Target, a class I SAM-dependent methyltransferase from Phyllobacteriaceae (possibly one domain of it): MSQRSFETRSGDVKSRNYDAVASFYELLANAYSFGLIRRAKMIEFKYLKPGQRVLYLGVGSGEEAVAAARKGLEVTALDLSSAMIERLRARLARKGLSAELIVGDALLHQPREAYDAVCGNYFFNVFGPADMPLVLRHAIGLVKPGGRLMVADMAPPPGGLRGLLTWSYLKFGLSFFWLLRLASQHPIYDFRLYGEREGLTTEAVRDFGLRKLGMPLYRTVVMRRPETA

Starting design, a 79-residue minibinder: SDSDDKNIRDIVEFLKMVIRKFDPGNDELIRIVESYGNGVSLKSVLSRAISYYKKNPDNPVAAFVAQYFFLLWLTQDDD

This is the structural model for those sequences.
């Protein structure tokens, strides 16, 4: 009783401290990106209608899952972190909203029904070049024929001086947030290219960045799974 | 939109945290930042931040706030 109760109580205090720290880091990430990280996620709602089934992979803090539930979507949110899922559960409960919440590995997810859309926002980048295509292919398999895969992530840097500046911004951000334990170091992928290699058709590409300088920083790719896949 | 409004609130709160931490008691700089949250256009807020920095050129927090709004302005499509 004493040792286990004390450790559990200490864990509860650490959990509340993580919640406060997580809220601060969410604000810091949004401010660092001039709100572009959020805008890249939220543009996806232009391609969704109330009643559609949507899956969020690596949902994290779950801003878009909450917004999706509020918009009348049938939301499934998946993350490896039980702490992230429990935080999202509490956010949904406070707002009188519901979603299917899954603690698990995306590669092991086998729903009874495919989704109208699968969203991987800042999710696929956690996988190295050997693993990322496998995870992406699995996610595509969760999309209904004629449905959508949508990916918000860092934009591939342009060439030349603008590319060097873009790369420096993105690398500094990854390194800074890595030190704060908010993000892992990860590669920057061209998800349009990878999705097309898997047989998807590009419906839209939306860039967010220092537009007056031609420096895309974040990109949302919207892709369609063929009707006869 | 709701997404844009939340971004504005997050930006305002972040900049107020910086001011309170590194230039405590600077109510004028706080008011400039808060005006963005109250619907003042980004161009006007940037102009006010630059003007404040010009009057206070040795203040590194004023410089940071002006630089932040300038970079934010660079992300916009409108003129």
């Amino acid at each position: 009783m004493s040792q286990r109760s004390f450790e559990t109580r200490s864990g509860d205090v650490k959990s509340r401290n993580y919640d406060a720290v997580a809220s601060f880091y969410e604000l810091l990430a949004n401010a660092y990106s001039f709100g572009l990280i959020r805008r890249a996620k939220m543009i996806e709602f232009k391609y969704l209608k109330p009643g559609q089934r949507v899956l969020y992979l690596g949902v994290g803090s779950g801003e878009e899952a909450v917004a999706a539930a509020r918009k009348g979507l049938e939301v499934t949110a998946l993350d490896l972190s039980s702490a992230m899922i429990e935080r999202l559960r509490a956010r949904l409960a406070r707002k009188g909203l519901s979603a299917e919440l899954i603690v698990g590995d995306a590669l092991l997810h086998q729903p009874r029904e495919a989704y109208d859309a699968v969203c991987g926002n800042y999710f696929f980048n956690v996988f190295g070049p050997a693993d990322m295509p496998l995870v992406l292919r699995h996610a595509i398999g969760l999309v209904k024929p004629g449905g959508r895969l949508m990916v918000a992530d860092m934009a591939p840097p342009p060439g030349g001086l603008r590319g060097l500046l873009t790369w420096s911004y993105l690398k500094f951000g990854l390194s800074f947030f890595w030190l704060l334990r908010l993000a892992s170091q990860h590669p920057i992928y061209d998800f349009r290219l990878y999705g097309e290699r898997e047989g998807l058709t590009t419906e839209a590409v939306r860039d967010f960045g220092l537009r007056k300088l031609g420096m895309p920083l974040y990109r949302t790719v919207v892709m369609r799974r063929p009707e006869t896949a | 939109s709701d997404s844009d409004d939340k971004n504005i609130r997050d930006i305002v709160e972040f900049l107020k945290m910086v001011i309170r931490k590194f230039d405590p008691g600077n109510d004028e700089l706080i008011r400039i930042v808060e005006s963005y949250g109250n619907g003042v256009s980004l161009k006007s807020v940037l102009s006010r931040a630059i003007s404040y920095y010009k009057k206070n050129p040795d203040n590194p927090v004023a410089a940071f706030v002006a630089q932040y709004f300038f970079l934010l302005w660079l992300t916009q499509d409108d003129d």

The site includes a greasy patch of target residues (Phe24, Leu27, Leu28, Ala31, Phe34 and Leu36), the positively charged Arg38 and Arg39, and a stretch from Gly209 to Leu213. The binder's first helix runs past target residues 24 to 42, while its fourth helix and tail reach from Ala31 and Phe34 to that later stretch. Every structure and outcome here is a computer prediction, untested by experiment.

What happens when the binder's first helix takes two swaps, D4E and E13I?

Result: The variant is predicted to bind more tightly and becomes the running best. Asp4 only grazes target Arg39, whereas the longer Glu4 rests against it and forms a salt bridge. Ile13 keeps the contact Glu13 has with target Leu27, but offers that leucine a hydrocarbon partner. Binder Lys6 also no longer sits near the like charge of target Arg38. Either swap could be responsible, and both are carried forward.

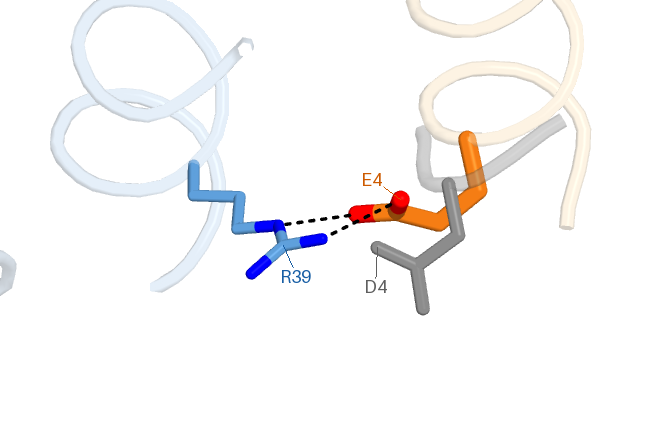
D4E beside target Arg39, with the old side chain in gray, the new one in orange and target residues in blue. Throughout, dashed lines are the polar contacts of just the one model drawn; some don't hold up in repeat predictions, and the text doesn't count them.

Does N26D, in a binder loop, change anything?

Result: Predicted binding stays about the same, and Asn26 remains. Neither side chain holds a lasting contact with the target, so the added charge has no evident partner. Binder Tyr68 stops leaning on target Ala31, at no apparent cost.

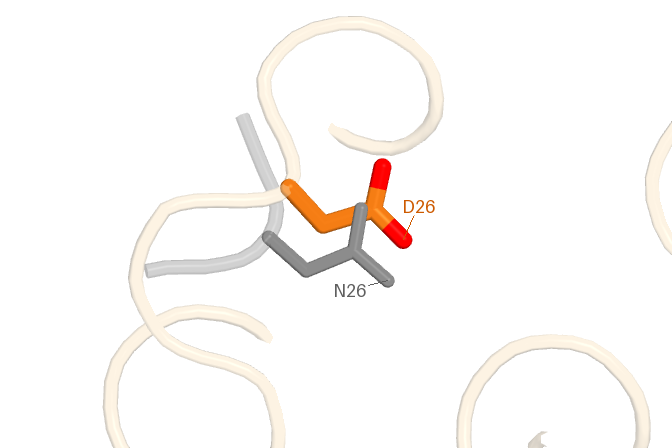
N26D, with no target residue near enough to draw.

How does L71F fare in the fourth helix?

Result: The calculation has no real preference, so Leu71 stays. Leucine touches target Phe34, and phenylalanine reaches Leu210 as well. Leucine seems to supply enough hydrophobic surface already.

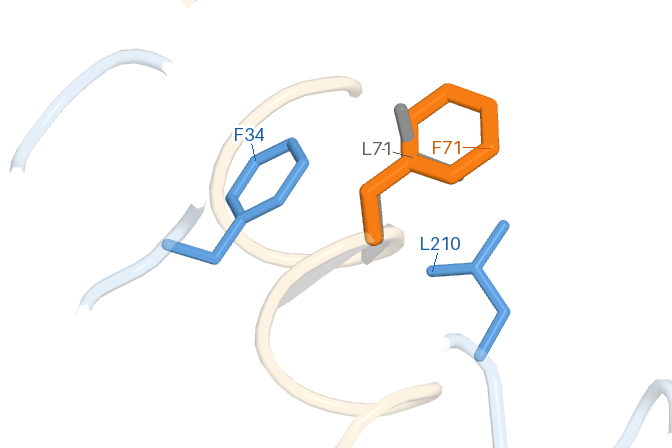
L71F with target Phe34 and Leu210.

What is the effect of N7D, in the first helix?

Result: The predicted effect is negative, and the swap is dropped. Asn7 lies against target Gly35 and Arg38, hydrogen bonding to the glycine's backbone and to the arginine. The Asp7 variant cannot be placed reliably, so its contacts are unknown. An acid near arginine may look attractive, but aspartate lacks the amide NH₂ that can donate a hydrogen bond to a backbone carbonyl, which may explain the loss.

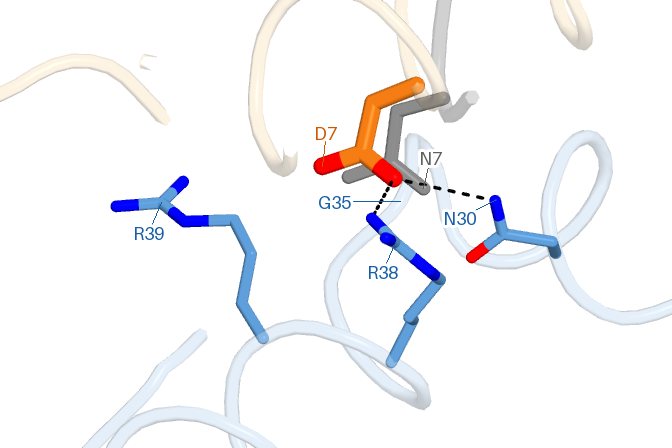
N7D among target Asn30, Gly35, Arg38 and Arg39.

What follows from pairing K6L in the first helix with Y68H in the fourth?

Result: This variant is a poorer predicted binder and is set aside. Leu6 touches target Arg38, as Lys6 does, and adds a backbone hydrogen bond to it. His68 preserves tyrosine's hydrogen bond to the backbone of target Ala31 and its contact with Phe34, but no longer nestles against Ala31. Binder Ile11 now meets Phe34. The smaller ring may fill the space less well, though the two swaps cannot be separated.

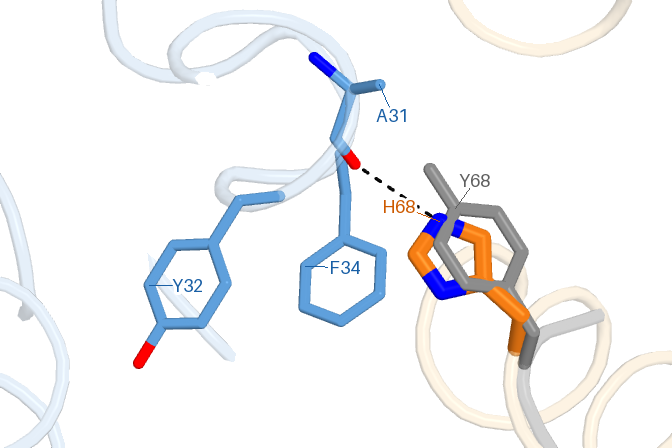
Y68H with target Ala31, Tyr32 and Phe34.

And what about Y68N, on its own?

Result: It is predicted to impair binding greatly, so Tyr68 stays. The variant has no trustworthy modelled position on the target. Asparagine can form hydrogen bonds, but it is probably too short and polar to replace a ring that spans target Ala31 and Phe34.

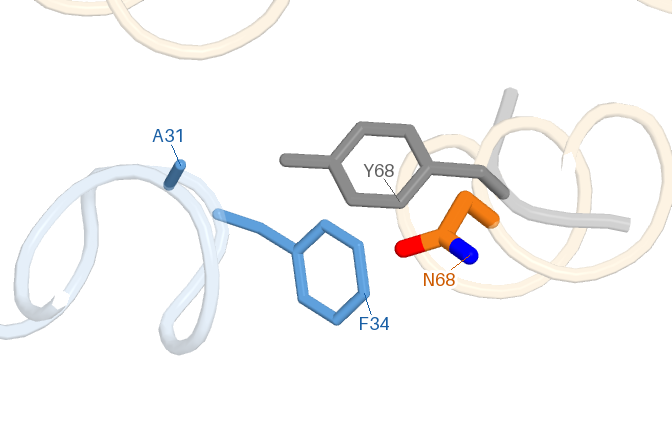
Y68N with target Ala31 and Phe34.

How do K6S and F14M work together in the first helix?

Result: The calculation disfavors the pair, and neither is kept. Ser6 retains contact with target Arg38 and adds a backbone hydrogen bond. Phe14 covers target Leu28 and Ala31, whereas Met14 touches Leu27 and Ala31, and binder Tyr68 loses its close fit against Ala31. A flexible chain may cover this patch less well than a flat ring, but the loss of Lys6 could also be to blame.

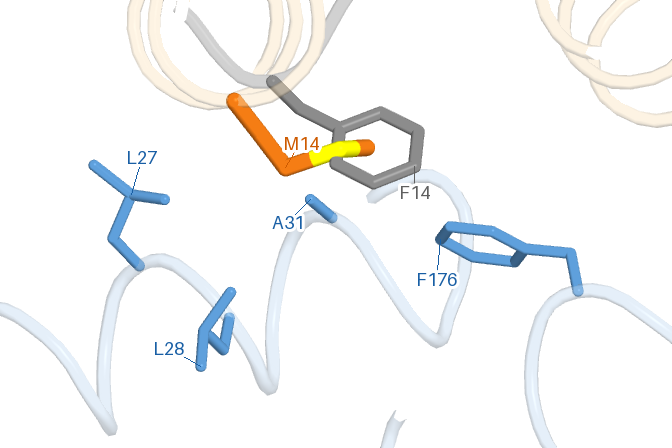
F14M with target Leu27, Leu28, Ala31 and Phe176.

What does T75I do at the end of the fourth helix?

Result: The predicted effect is negligible, and Thr75 remains. Both side chains touch target Phe34 and Leu36, with isoleucine trading Gly209 for Leu210. Binder Asp78 gains contact with Leu210 and hydrogen bonds to the backbone of Arg211 and Lys212. Meanwhile binder Trp73 and Leu74 lose side-chain contact with Lys212, and Leu74 loses its backbone bond to Arg211. The gains and losses may simply cancel.

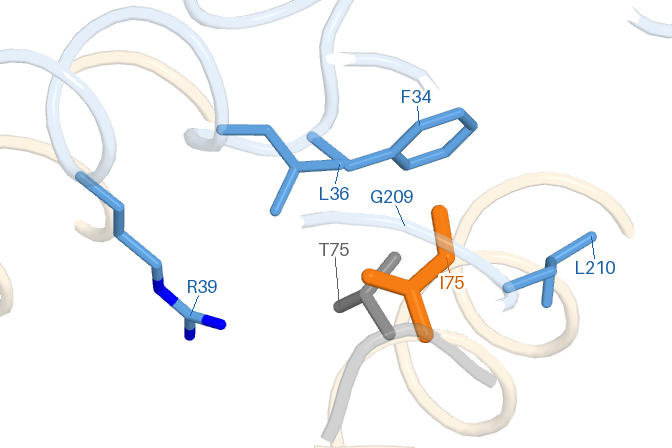
T75I with target Phe34, Leu36, Arg39, Gly209 and Leu210.

What comes of S3V, near the start of the first helix?

Result: The swap is predicted to improve binding and joins the running best. Ser3 touches target Arg38 and Met42, and Val3 extends this to Arg39. Arginine has a hydrocarbon stem beneath its charged tip, so those stems and the methionine plausibly form a greasy surface that suits valine better than serine.

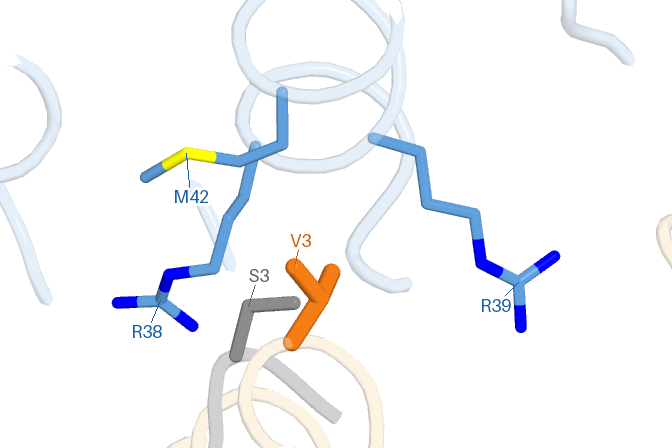
S3V with target Arg38, Arg39 and Met42.

Does D78P matter in the binder's tail?

Result: Predicted binding is essentially unchanged, and Asp78 stays. Its salt bridge with target Lys212 gives way to a glancing touch from proline. Binder Asp77 gains a backbone hydrogen bond to Lys212 and stops resting against Arg211. A salt bridge so near the chain's end may be too exposed and mobile to add much.

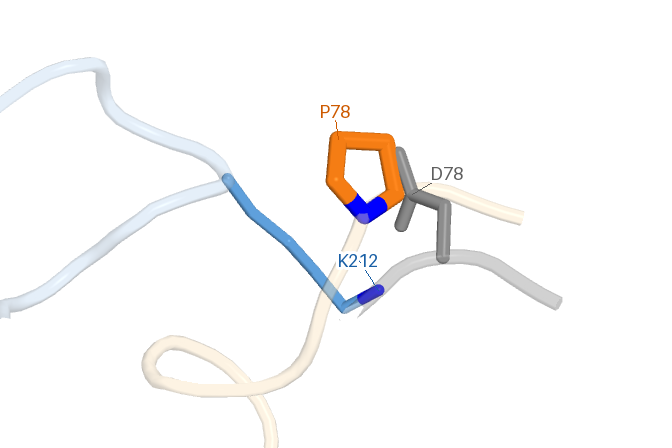
D78P beside target Lys212.

Next door in the tail, what does D77E do?

Result: The variant is an equally good predicted binder, so the running best stands. Both acids lie against target Arg211 and form a salt bridge with it, leaving the extra length nothing new to offer.

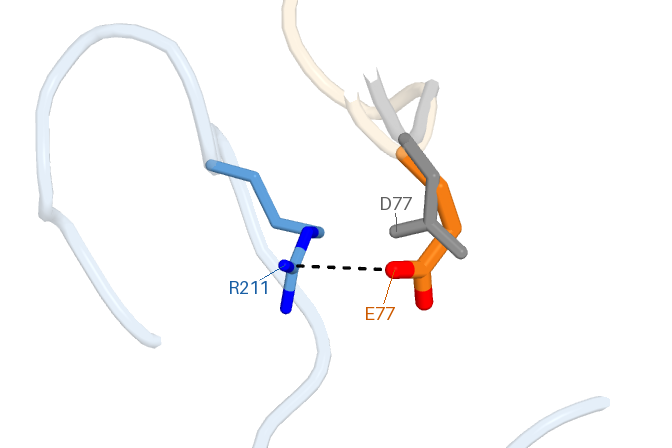
D77E beside target Arg211.

What happens with D10S in the first helix and L72I in the fourth?

Result: The variant is predicted to bind far more weakly and is discarded. In the running best, Asp10 touches target Leu27 and forms a salt bridge with Arg38, while Leu72 contacts Phe34. The new complex is too uncertain to interpret. Serine cannot supply the charge, and isoleucine branches closer to the backbone than leucine, which could disturb the helix or its fit. Either or both may matter.

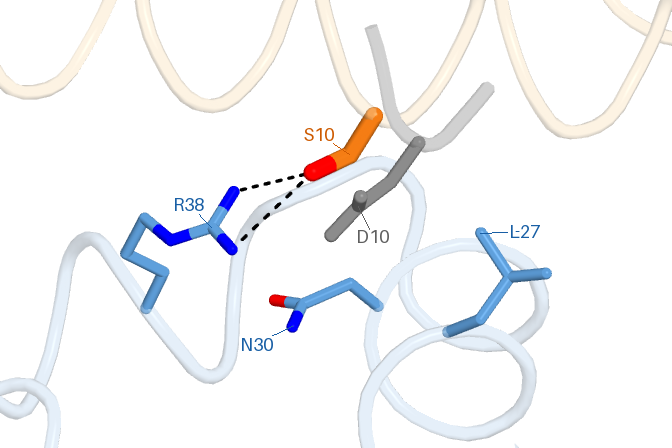
D10S with target Leu27, Asn30 and Arg38.

How does Q76Y fare, just past the fourth helix?

Result: The calculation treats it as neutral, and Gln76 is retained. Tyrosine keeps the backbone hydrogen bond to target Lys212 and reaches Arg39, lying against it and hydrogen bonding to it. Binder Trp73 also gains a backbone bond to Lys212. The contacts do not explain why these additions bring no benefit.

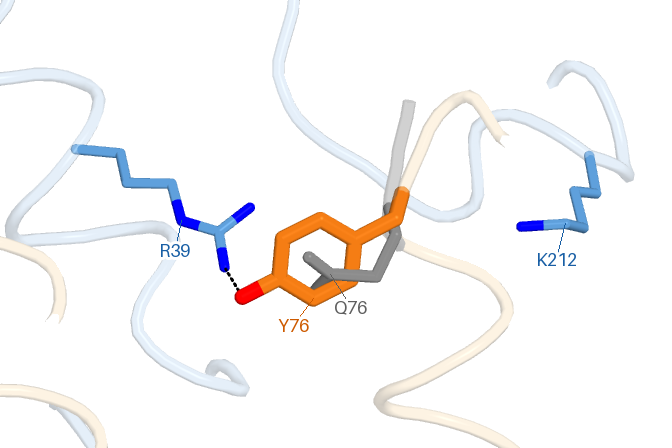
Q76Y with target Arg39 and Lys212.

What does Y68M do in the fourth helix?

Result: The predicted effect is strongly negative, and Tyr68 again stays. Methionine still touches target Phe34 but loses both the hydrogen bond and the close fit to Ala31. New contacts, from binder Ile11 to Phe34 and from the Asp77 backbone to Lys212, do not compensate. Taken with the histidine and asparagine variants, this suggests that the position needs a large ring and a hydrogen bond donor together.

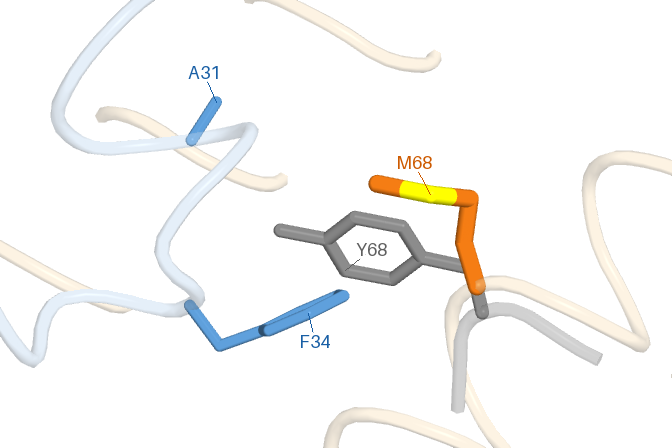
Y68M with target Ala31 and Phe34.

What about the neighboring swap, Q67L?

Result: It is favored by the calculation and enters the running best. Neither Gln67 nor Leu67 has a persistent target contact, although binder Asp10 gains a hydrogen bond to target Asn30. Leucine might steady the binder's own helix, but the contacts give no direct explanation.

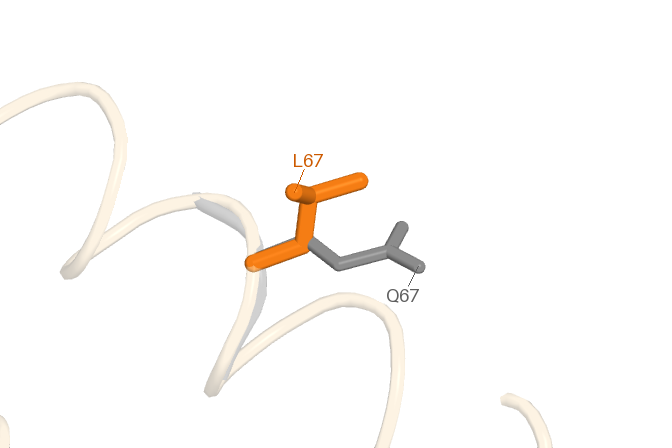
Q67L, with no target residue within drawing range.

What is the effect of D77L, in the tail?

Result: Predicted binding hardly moves, and Asp77 is kept. Leucine gives up the contact and salt bridge with target Arg211 and only brushes Lys212. Binder Leu74 loses touch with target Leu213, and the Asp10 bond to Asn30 disappears. The tail's salt bridge thus looks dispensable, and the Asn30 bond seems unlikely to account for the gain from Q67L.

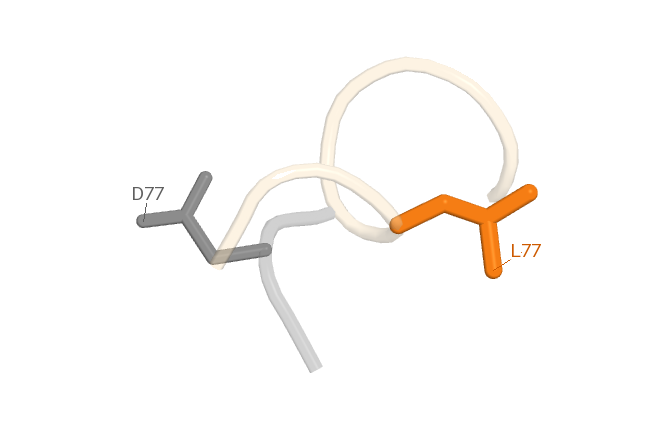
D77L, with the old binder laid onto the new pose and no target residue close enough to draw.

The best design overall carries S3V, D4E, E13I and Q67L: SDVEDKNIRDIVIFLKMVIRKFDPGNDELIRIVESYGNGVSLKSVLSRAISYYKKNPDNPVAAFVALYFFLLWLTQDDD

It is a far better predicted binder than the starting design, and its interface is modelled with confidence. The salt bridge from Glu4 to target Arg39 does not persist in this model, another reason not to credit that swap alone.

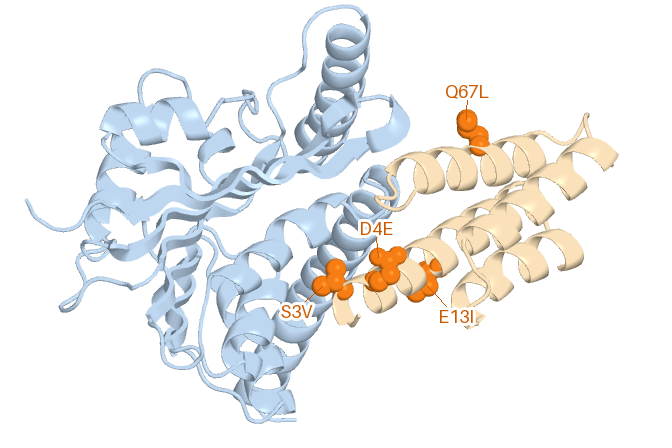
The whole final complex, with the target in pale blue, the binder in pale orange and side chains that differ from the start as orange spheres.

For this target, the predictions favor a binder that covers the greasy patch while placing a few polar groups precisely. The clearest preferences are Tyr68 against target Ala31 and Phe34, a neutral Asn7 beside Gly35 and Arg38, and a small hydrophobic Val3 by the arginine stems and Met42. Leucine is also favored at binder position 67, apparently indirectly. Glu4, Lys6, Asp10, Ile13, Phe14 and Leu72 are worth keeping, though each was tested only in a pair. They include an acid at 10 for target Arg38 and hydrophobic cover for Leu27, Leu28 and Phe34.

The calculations argue against an acid at binder position 7, a smaller or nonaromatic residue at 68, and making D10S and L72I together. Extra bulk at 71, 75 or 76 earns no predicted gain, and the tail's salt bridges to target Arg211 and Lys212 can each be given up with little predicted cost.